Interviewer: The target is a Bacillota cytotoxin of the colicin E3/pyocin S6 family, possibly just one domain: MRIFNVQKQESVVWKSFDSVRGTDRKSAGFGRDKRYYEWDHTHNDIEVYDNKGRHLGSMNPETGEMYKSKVEGRKIDI

The starting binder is a nanobody, numbered sequentially along its chain: QVQLVESGGGLVQAGASLRLSCAASGSLFSIRILVPGWYRQAPGKQRELVAAIAVKDDYTNYADSVKGRFTISRDRAKNMVYLQMNSLKPEDTAVYYCNFLYQYGGDLKHSWGQGTQVTVSS

Co-folded model of the target and the binder:
Amino acid sequence: MRIFNVQKQESVVWKSFDSVRGTDRKSAGFGRDKRYYEWDHTHNDIEVYDNKGRHLGSMNPETGEMYKSKVEGRKIDI
Amino acid sequence: QVQLVESGGGLVQAGASLRLSCAASGSLFSIRILVPGWYRQAPGKQRELVAAIAVKDDYTNYADSVKGRFTISRDRAKNMVYLQMNSLKPEDTAVYYCNFLYQYGGDLKHSWGQGTQVTVSS
Repeated sequence: MRIFNVQKQESVVWKSFDSVRGTDRKSAGFGRDKRYYEWDHTHNDIEVYDNKGRHLGSMNPETGEMYKSKVEGRKIDI
Repeated sequence: QVQLVESGGGLVQAGASLRLSCAASGSLFSIRILVPGWYRQAPGKQRELVAAIAVKDDYTNYADSVKGRFTISRDRAKNMVYLQMNSLKPEDTAVYYCNFLYQYGGDLKHSWGQGTQVTVSS
């Protein structure tokens, strides 16, 4: 279910992050503080992951505020 | 912590222009500013995003209600952000807040100014 009207290419928050070479993923920060971001086309929001790829929640792509809590056990491959 | 101070608000007639300024100061050490922006809140209404700019490439976004009339800009050297407001309308009346989305450690954080009143009379 789409929650936000902003498209990926219109999100200043999304555009503020660093690209991850060879992927559609974005990142910010370094080391243990590094975070990974993926655009969720189903909800039109940003999924946030920690430095080990563990899900931290979902982010409003217009403001950068976290608005949904993490899903336990959800991970991505780093 | 990033401290933000707005200026440039006031009472003007419809059709006039105003330029808001936002100065960032305080402990800027070890932070990365990502998205400066302006929000506004009119009495009885929710705070809404007006304009934002991504520091990385200066990509801008505007609320539909202000497109073509308002321009966000910044001065990188001085950590200043501006909102040029042209062709002001009574519905633009609100308290305008500067906001910086920034990274500190692993977290994204917001810093807010105290706000500056803009009043547009017909």

Where do they meet?

Designer: The site covers the target's helical stretch around Val12 and Val13, neighbouring Phe17 and Asp18, a patch from Ala28 to Arg35, and the region from Met59 to Glu65. The nanobody's CDR1 and CDR2 face the first stretch, while CDR3 also reaches the other two. All structures here are predicted, and every change in binding comes from a computational model judging those interfaces. Each round starts from the best design so far, the template.

Interviewer: L34I, in CDR1: good idea or bad idea for binding?

Designer: Bad idea; predicted binding drops sharply. The binder's Leu34 rests against the target's Phe17, whereas isoleucine only grazes Ser16. Branching closer to the backbone probably keeps it from reaching the ring.

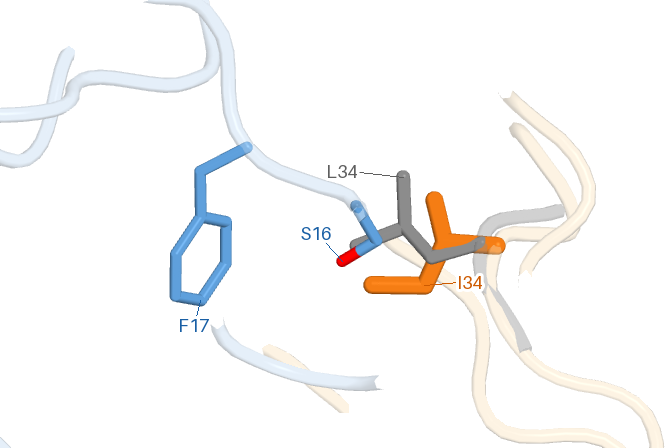
L34I beside target Ser16 and Phe17, with the old side chain gray, the new one orange and target residues blue. In every panel, a dashed line is a polar contact in that particular model; the text goes by what most predictions agree on, which may be fewer bonds.

Interviewer: Is binding lower or higher after G105F/L108I/H110I, in CDR3?

Designer: Lower, the model says. Ile108 keeps the target's Met59 but loses Phe17, and Ile110 cannot make histidine's hydrogen bond to the target's Thr63 backbone. Phe105 merely brushes the target's Asp33. Either loss could matter, but the swaps come together.

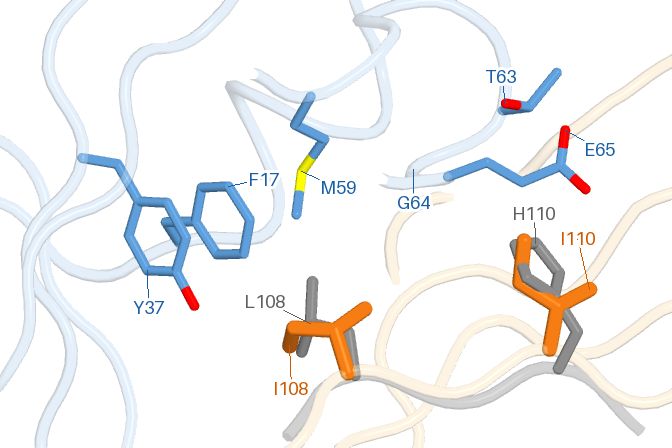
L108I and H110I with target Phe17, Met59, Thr63 and Glu65.

Interviewer: Does Y59F, in CDR2, improve complementarity?

Designer: Yes, predicted binding improves, and this becomes the template. The ring still lies against the target's Glu10, Val12 and Lys15, giving up tyrosine's hydrogen bond to the Gln9 backbone. The binder's Ala52 also replaces Ala54 against target Val12. Perhaps the ring settles better without its hydroxyl.

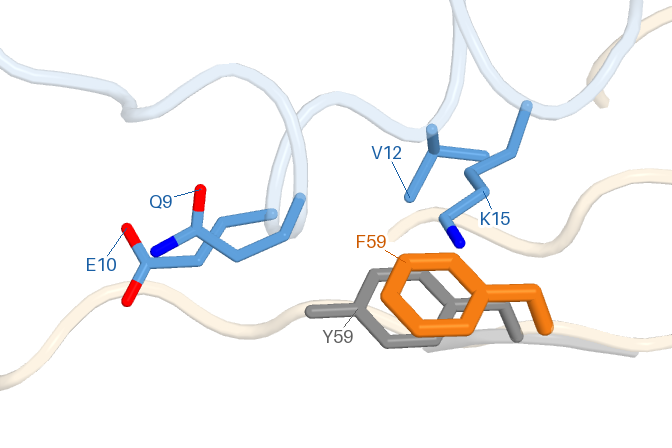
Y59F among target Gln9, Glu10, Val12 and Lys15.

Interviewer: G106P, in CDR3: good idea or bad?

Designer: Bad; modelled binding falls. The backbone of the binder's Gly106 hydrogen-bonds to the target's Arg35. Proline trades that for contact with Asp33, and the binder's Gln103 loses a bond to the target's Ala28 backbone. The rigid ring may reshape the loop.

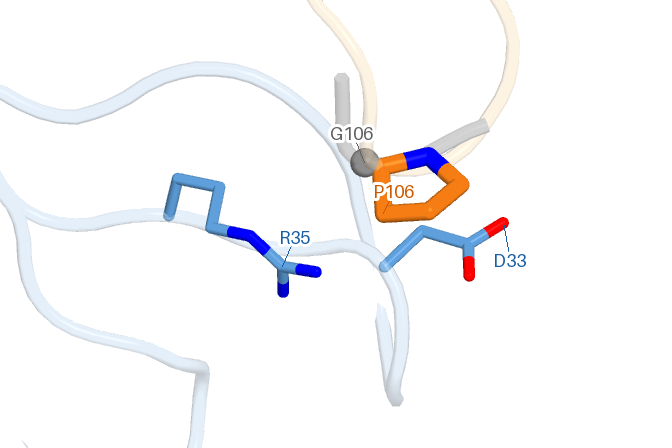
G106P near target Asp33 and Arg35.

Interviewer: Lower or higher after G105F/G106S?

Designer: Much lower, by prediction. Both new side chains touch the target's Asp33, and Ser106 hydrogen-bonds to Arg35, yet the binder's Gln103 again loses its bond to Ala28. Replacing both glycines may restrict the loop more than the new contacts repay.

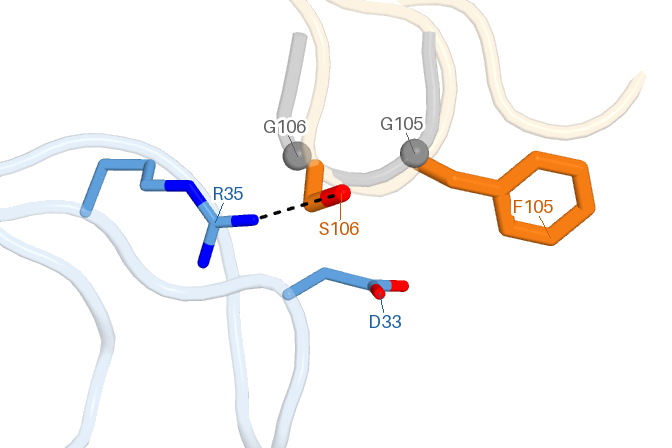
G105F and G106S near target Asp33 and Arg35.

Interviewer: Does L108V improve the fit?

Designer: No, computed binding worsens. Leucine spans the target's Phe17 and Met59, while the shorter valine reaches only Met59. Over in CDR2, Ala52 leaves the target's Val12 and Asn61 loses a bond to the Glu10 backbone, so the cost may not be purely local.

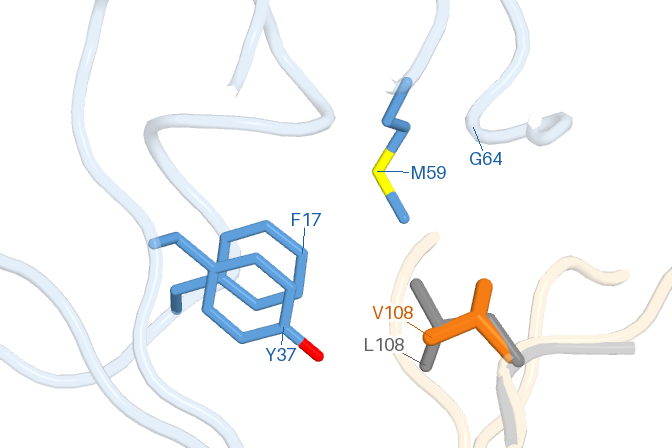
L108V with target Phe17, Tyr37, Met59 and Gly64.

Interviewer: A52M/Q103I/H110Y: good idea or bad?

Designer: Bad, with a large predicted drop. Met52 still touches the target's Val12, but Ile103 forfeits glutamine's hydrogen bonds to the Ala28 and Gly29 backbone, and Tyr110 loses the bond to Thr63. Those losses are plausible causes, though none is isolated.

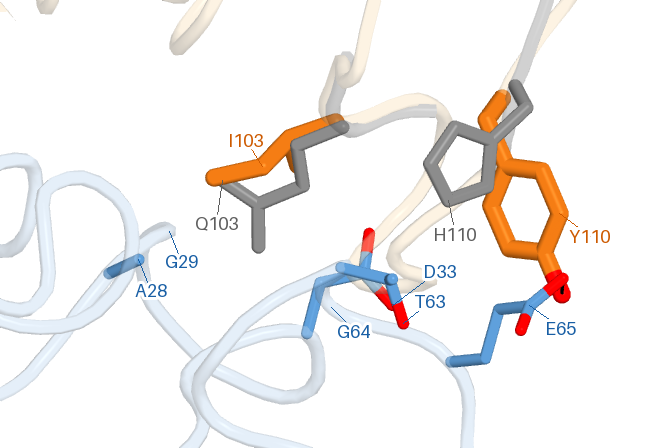
Q103I and H110Y with target Ala28, Gly29, Thr63 and Glu65.

Interviewer: Is binding lower or higher after A54M/L101Y?

Designer: Far lower in the model, which cannot place the binder reliably. In the template, Ala54 in CDR2 sits against the target's Ser16, and Leu101 in CDR3 against Val13. Both replacements are bulkier, so crowding is possible, but there are no trustworthy contacts to check.

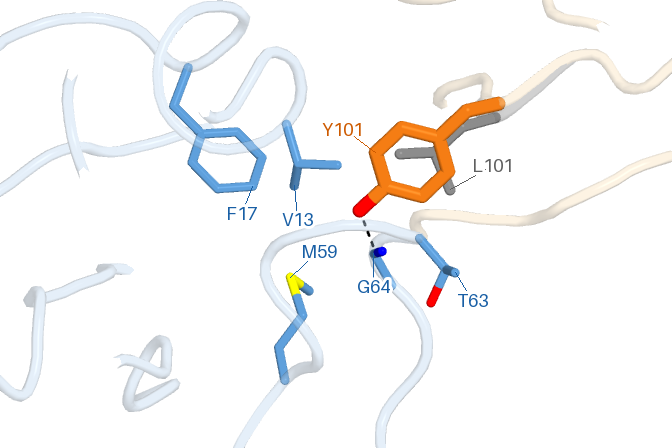
L101Y with target Val13, Phe17, Met59 and Gly64.

Interviewer: Does D107Y, in CDR3, improve complementarity?

Designer: No, predicted binding worsens greatly. The binder's Asp107 forms a salt bridge with the target's Arg35 in the starting design but only skims it in this template. Tyrosine finds no stable partner. The contacts don't explain so large a drop.

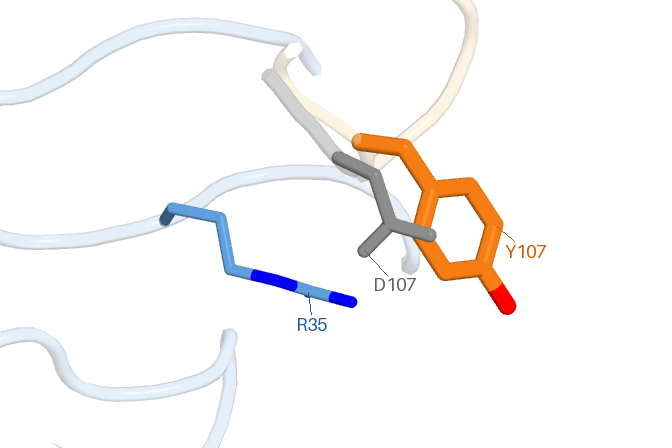
D107Y near target Arg35.

Interviewer: R32K/L101Y/G106A: good idea or bad?

Designer: Bad; binding is expected to drop. Lys32 in CDR1 preserves the salt bridge to the target's Asp18. Tyr101 keeps Val13 and adds a bond to the Gly64 backbone, so tyrosine can be accommodated here. But Ala106 loses the bond to Arg35, while the binder's Leu34 and Leu108 slip off target Phe17 and Met59, respectively.

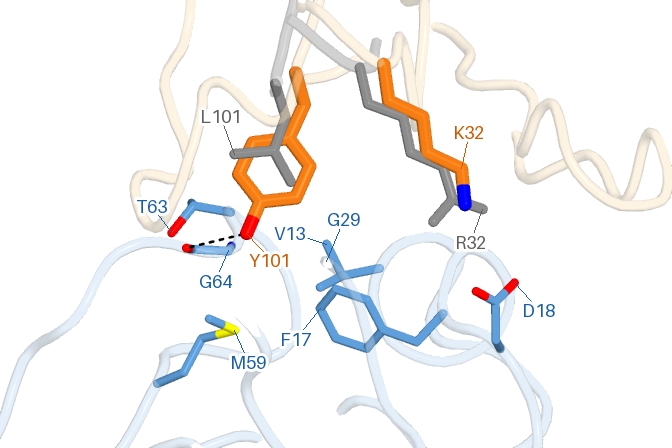
R32K and L101Y with target Val13, Asp18 and Gly64.

Interviewer: Lower or higher after F59Y/G106Y?

Designer: Far lower, as modelled. Tyr59 returns without regaining its bond to the target's Gln9. Tyr106 leans on the target's Asp33 and Arg35 but lacks glycine's backbone bond, and the binder's Gln103 again loses its bond to Ala28. Both swaps may contribute.

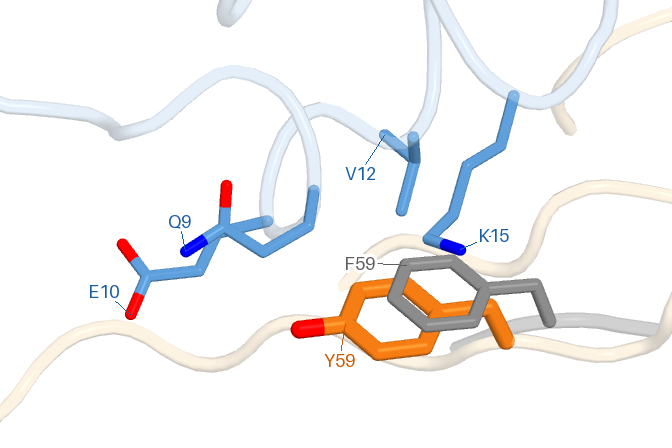
F59Y among target Gln9, Glu10, Val12 and Lys15.

Interviewer: Does P36M/L108V/H110N improve the fit?

Designer: Yes, predicted binding improves, and all three swaps enter the template. Asn110 keeps the bond to the target's Thr63 backbone while giving up contact with Glu65. Val108 again touches only Met59, and Met36 in CDR1 has no lasting target contact. Since L108V alone hurt, its companions presumably compensate, through a compact polar group at 110 or a changed backbone at 36.

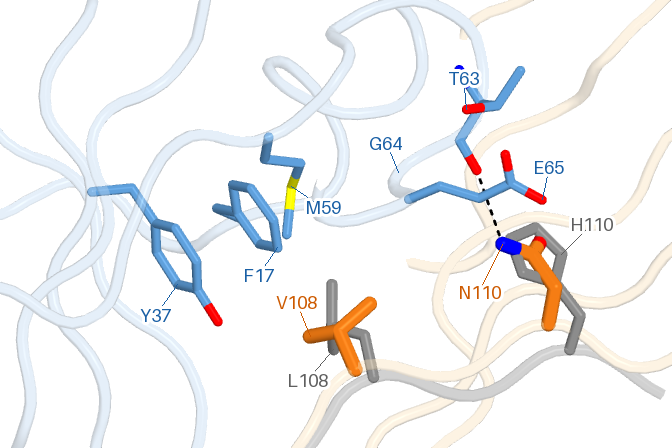
L108V and H110N with target Phe17, Met59, Thr63 and Glu65.

Interviewer: F29E/Q103L: good idea or bad?

Designer: Neither, really; computed binding holds steady, and the template stays. Position 29 in CDR1 makes no consistent contact either way. Leu103 still rests on the target's Ala28 but drops glutamine's backbone bonds to Ala28, Gly29 and Asp33. The binder's Val108 now reaches target Phe17, which may offset that.

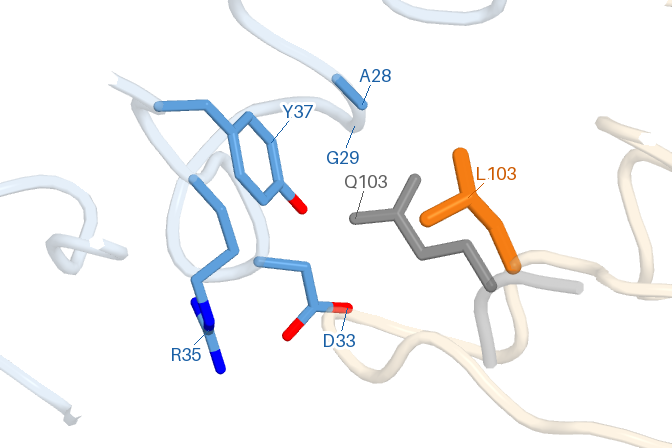
Q103L with target Ala28, Gly29 and Asp33.

Interviewer: Is binding lower or higher after A54G/T60N, in CDR2?

Designer: Neither; the prediction is essentially the same, so the template stands. Gly54 gives up alanine's contact with the target's Ser16, while position 60 only grazes Val12, before and after. The binder's Lys56 gains a bond to the target's Lys15 backbone, possibly balancing the loss.

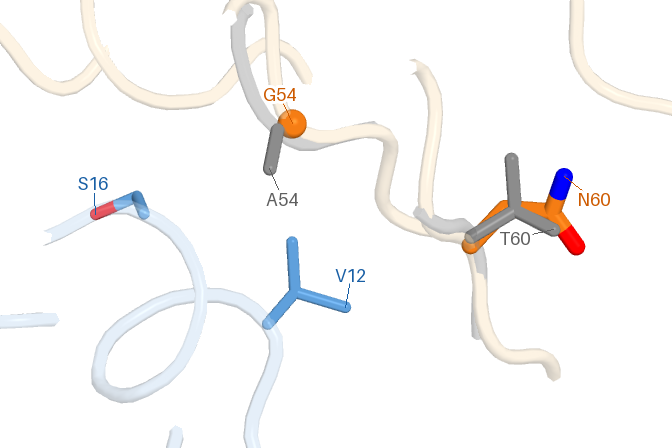
A54G and T60N near target Val12 and Ser16.

Interviewer: Does F59L improve complementarity?

Designer: No, modelled binding is much worse. Leucine holds on to the target's Lys15 but loses Glu10 and Val12, and the binder's Asn61 loses its bond to Glu10. Being hydrophobic seems insufficient here; the surface apparently needs a broad, flat ring.

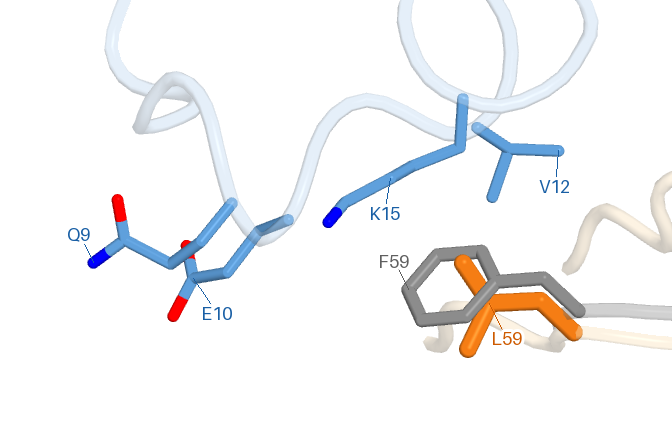
F59L among target Glu10, Val12 and Lys15.

Interviewer: K56N/Q103L/G106P: good idea or bad?

Designer: Neither; predicted binding holds, and nothing is kept. In this template, Lys56 in CDR2 bonds to the target's Phe17 backbone but lies near the like-charged Lys26. Asn56 removes that charge and bonds to the Lys15 and Ser16 backbone instead. Leu103 and Pro106 trade hydrogen bonds for packing. Proline hurt on its own earlier, so its cost seems to depend on its surroundings.

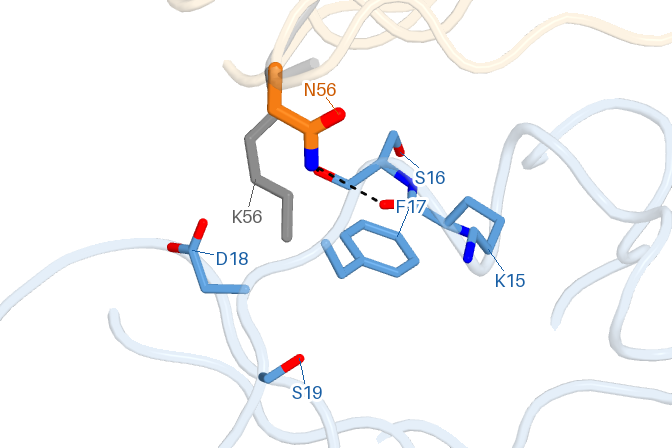
K56N with target Lys15, Ser16, Phe17 and Asp18.

Interviewer: Lower or higher after Q103L/G106P/D107N?

Designer: Essentially the same by prediction, leaving the template unchanged. Leu103 sits on the target's Ala28, Pro106 on Asp33 and Arg35, and Val108 again reaches Phe17. Asn107 loses aspartate's faint contact with Arg35. That suggests the negative charge is dispensable here, and lost charge alone may not explain D107Y.

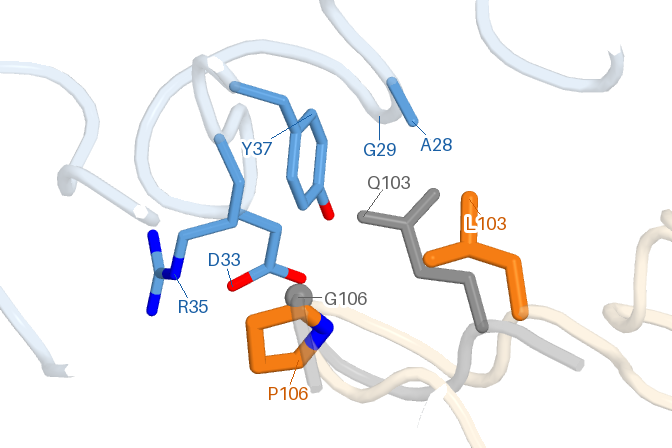
Q103L and G106P with target Ala28, Gly29, Asp33 and Arg35.

Interviewer: Does D57N/T60S, in CDR2, improve the fit?

Designer: Yes, computed binding improves, and this is the new template. Asp57 has no stable partner, but Asn57 hydrogen-bonds to the target's Lys15 backbone. An amide can donate to a backbone carbonyl, which a carboxylate cannot. Ser60, like threonine, hardly touches the target's Val12. The new bond is the likelier cause, though the swaps aren't separated.

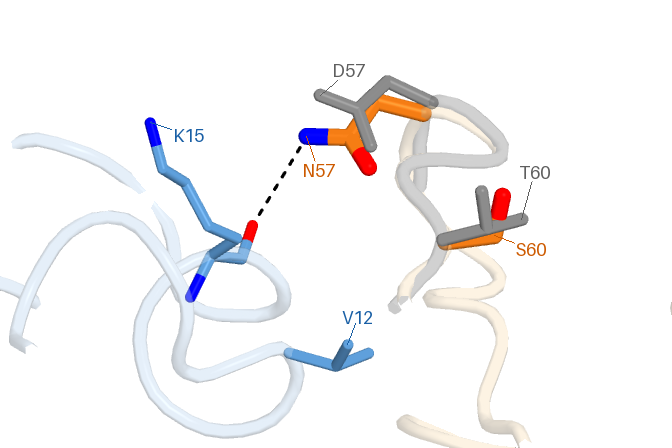
D57N and T60S near target Val12 and Lys15.

Interviewer: I53L/F59W/D107Y: good idea or bad?

Designer: Bad; predicted binding drops. Trp59 covers the same target residues as phenylalanine, Leu53 in CDR2 only brushes Val12, and Tyr107 again finds no partner. The binder's Asn57 loses its bond, and framework residues Tyr39 and Leu49 leave the target's Thr63 and Glu62. D107Y already hurt alone, so tryptophan can't be singled out.

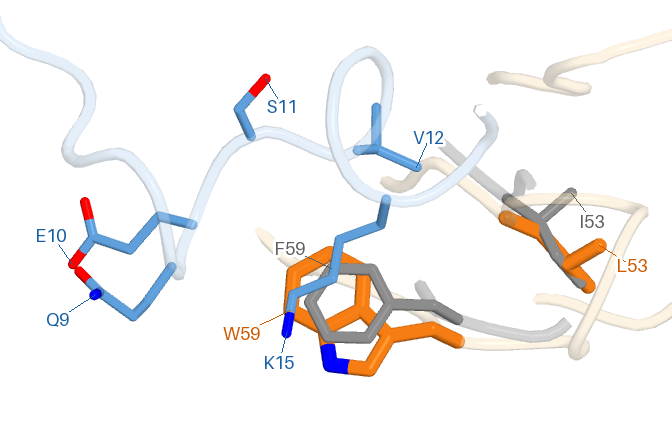
I53L and F59W with target Glu10, Val12 and Lys15.

Interviewer: Which design comes out best overall?

Designer: The one carrying P36M/D57N/Y59F/T60S/L108V/H110N. It is predicted to bind far better than the start, with a confidently modelled interface: QVQLVESGGGLVQAGASLRLSCAASGSLFSIRILVMGWYRQAPGKQRELVAAIAVKNDFSNYADSVKGRFTISRDRAKNMVYLQMNSLKPEDTAVYYCNFLYQYGGDVKNSWGQGTQVTVSS

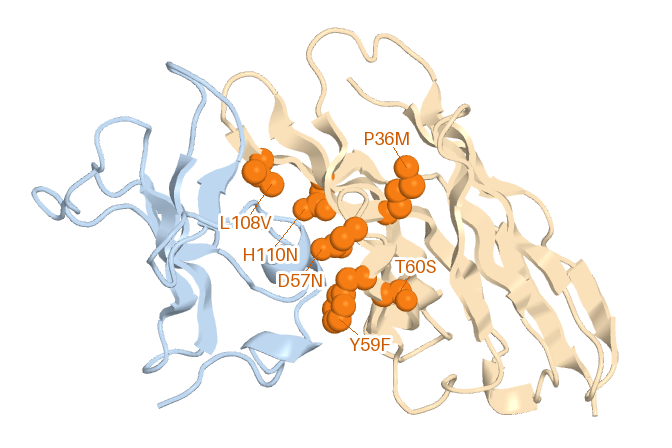
The final complex, with the target pale blue, the binder pale orange and side chains that differ from the start as orange spheres.

Interviewer: So what does this target want from a binder?

Designer: The predictions favor hydrophobic cover, with polar groups that meet the target's backbone. On the binder, that means an aromatic ring at 59, preferably phenylalanine, across target Glu10, Val12 and Lys15. Leucine at 34 meets Phe17, leucine at 101 meets Val13, and an aliphatic residue at 108 meets Met59. Asparagines at 57, 61 and 110 bond to the backbone at target Lys15, Glu10 and Thr63, and a positive side chain at 32 pairs with Asp18.

In CDR3, the best design keeps Gln103 against target Ala28 and Gly29, and Gly106 against Arg35, though leucine and proline there are tolerated together in some combinations. The predictions argue against isoleucine at 34, leucine at 59 and tyrosine at 107. Every design that enlarges 52, 54 or 105, or loses the bond from 110 to the target's Thr63, also fares worse in the model, though always with other swaps present.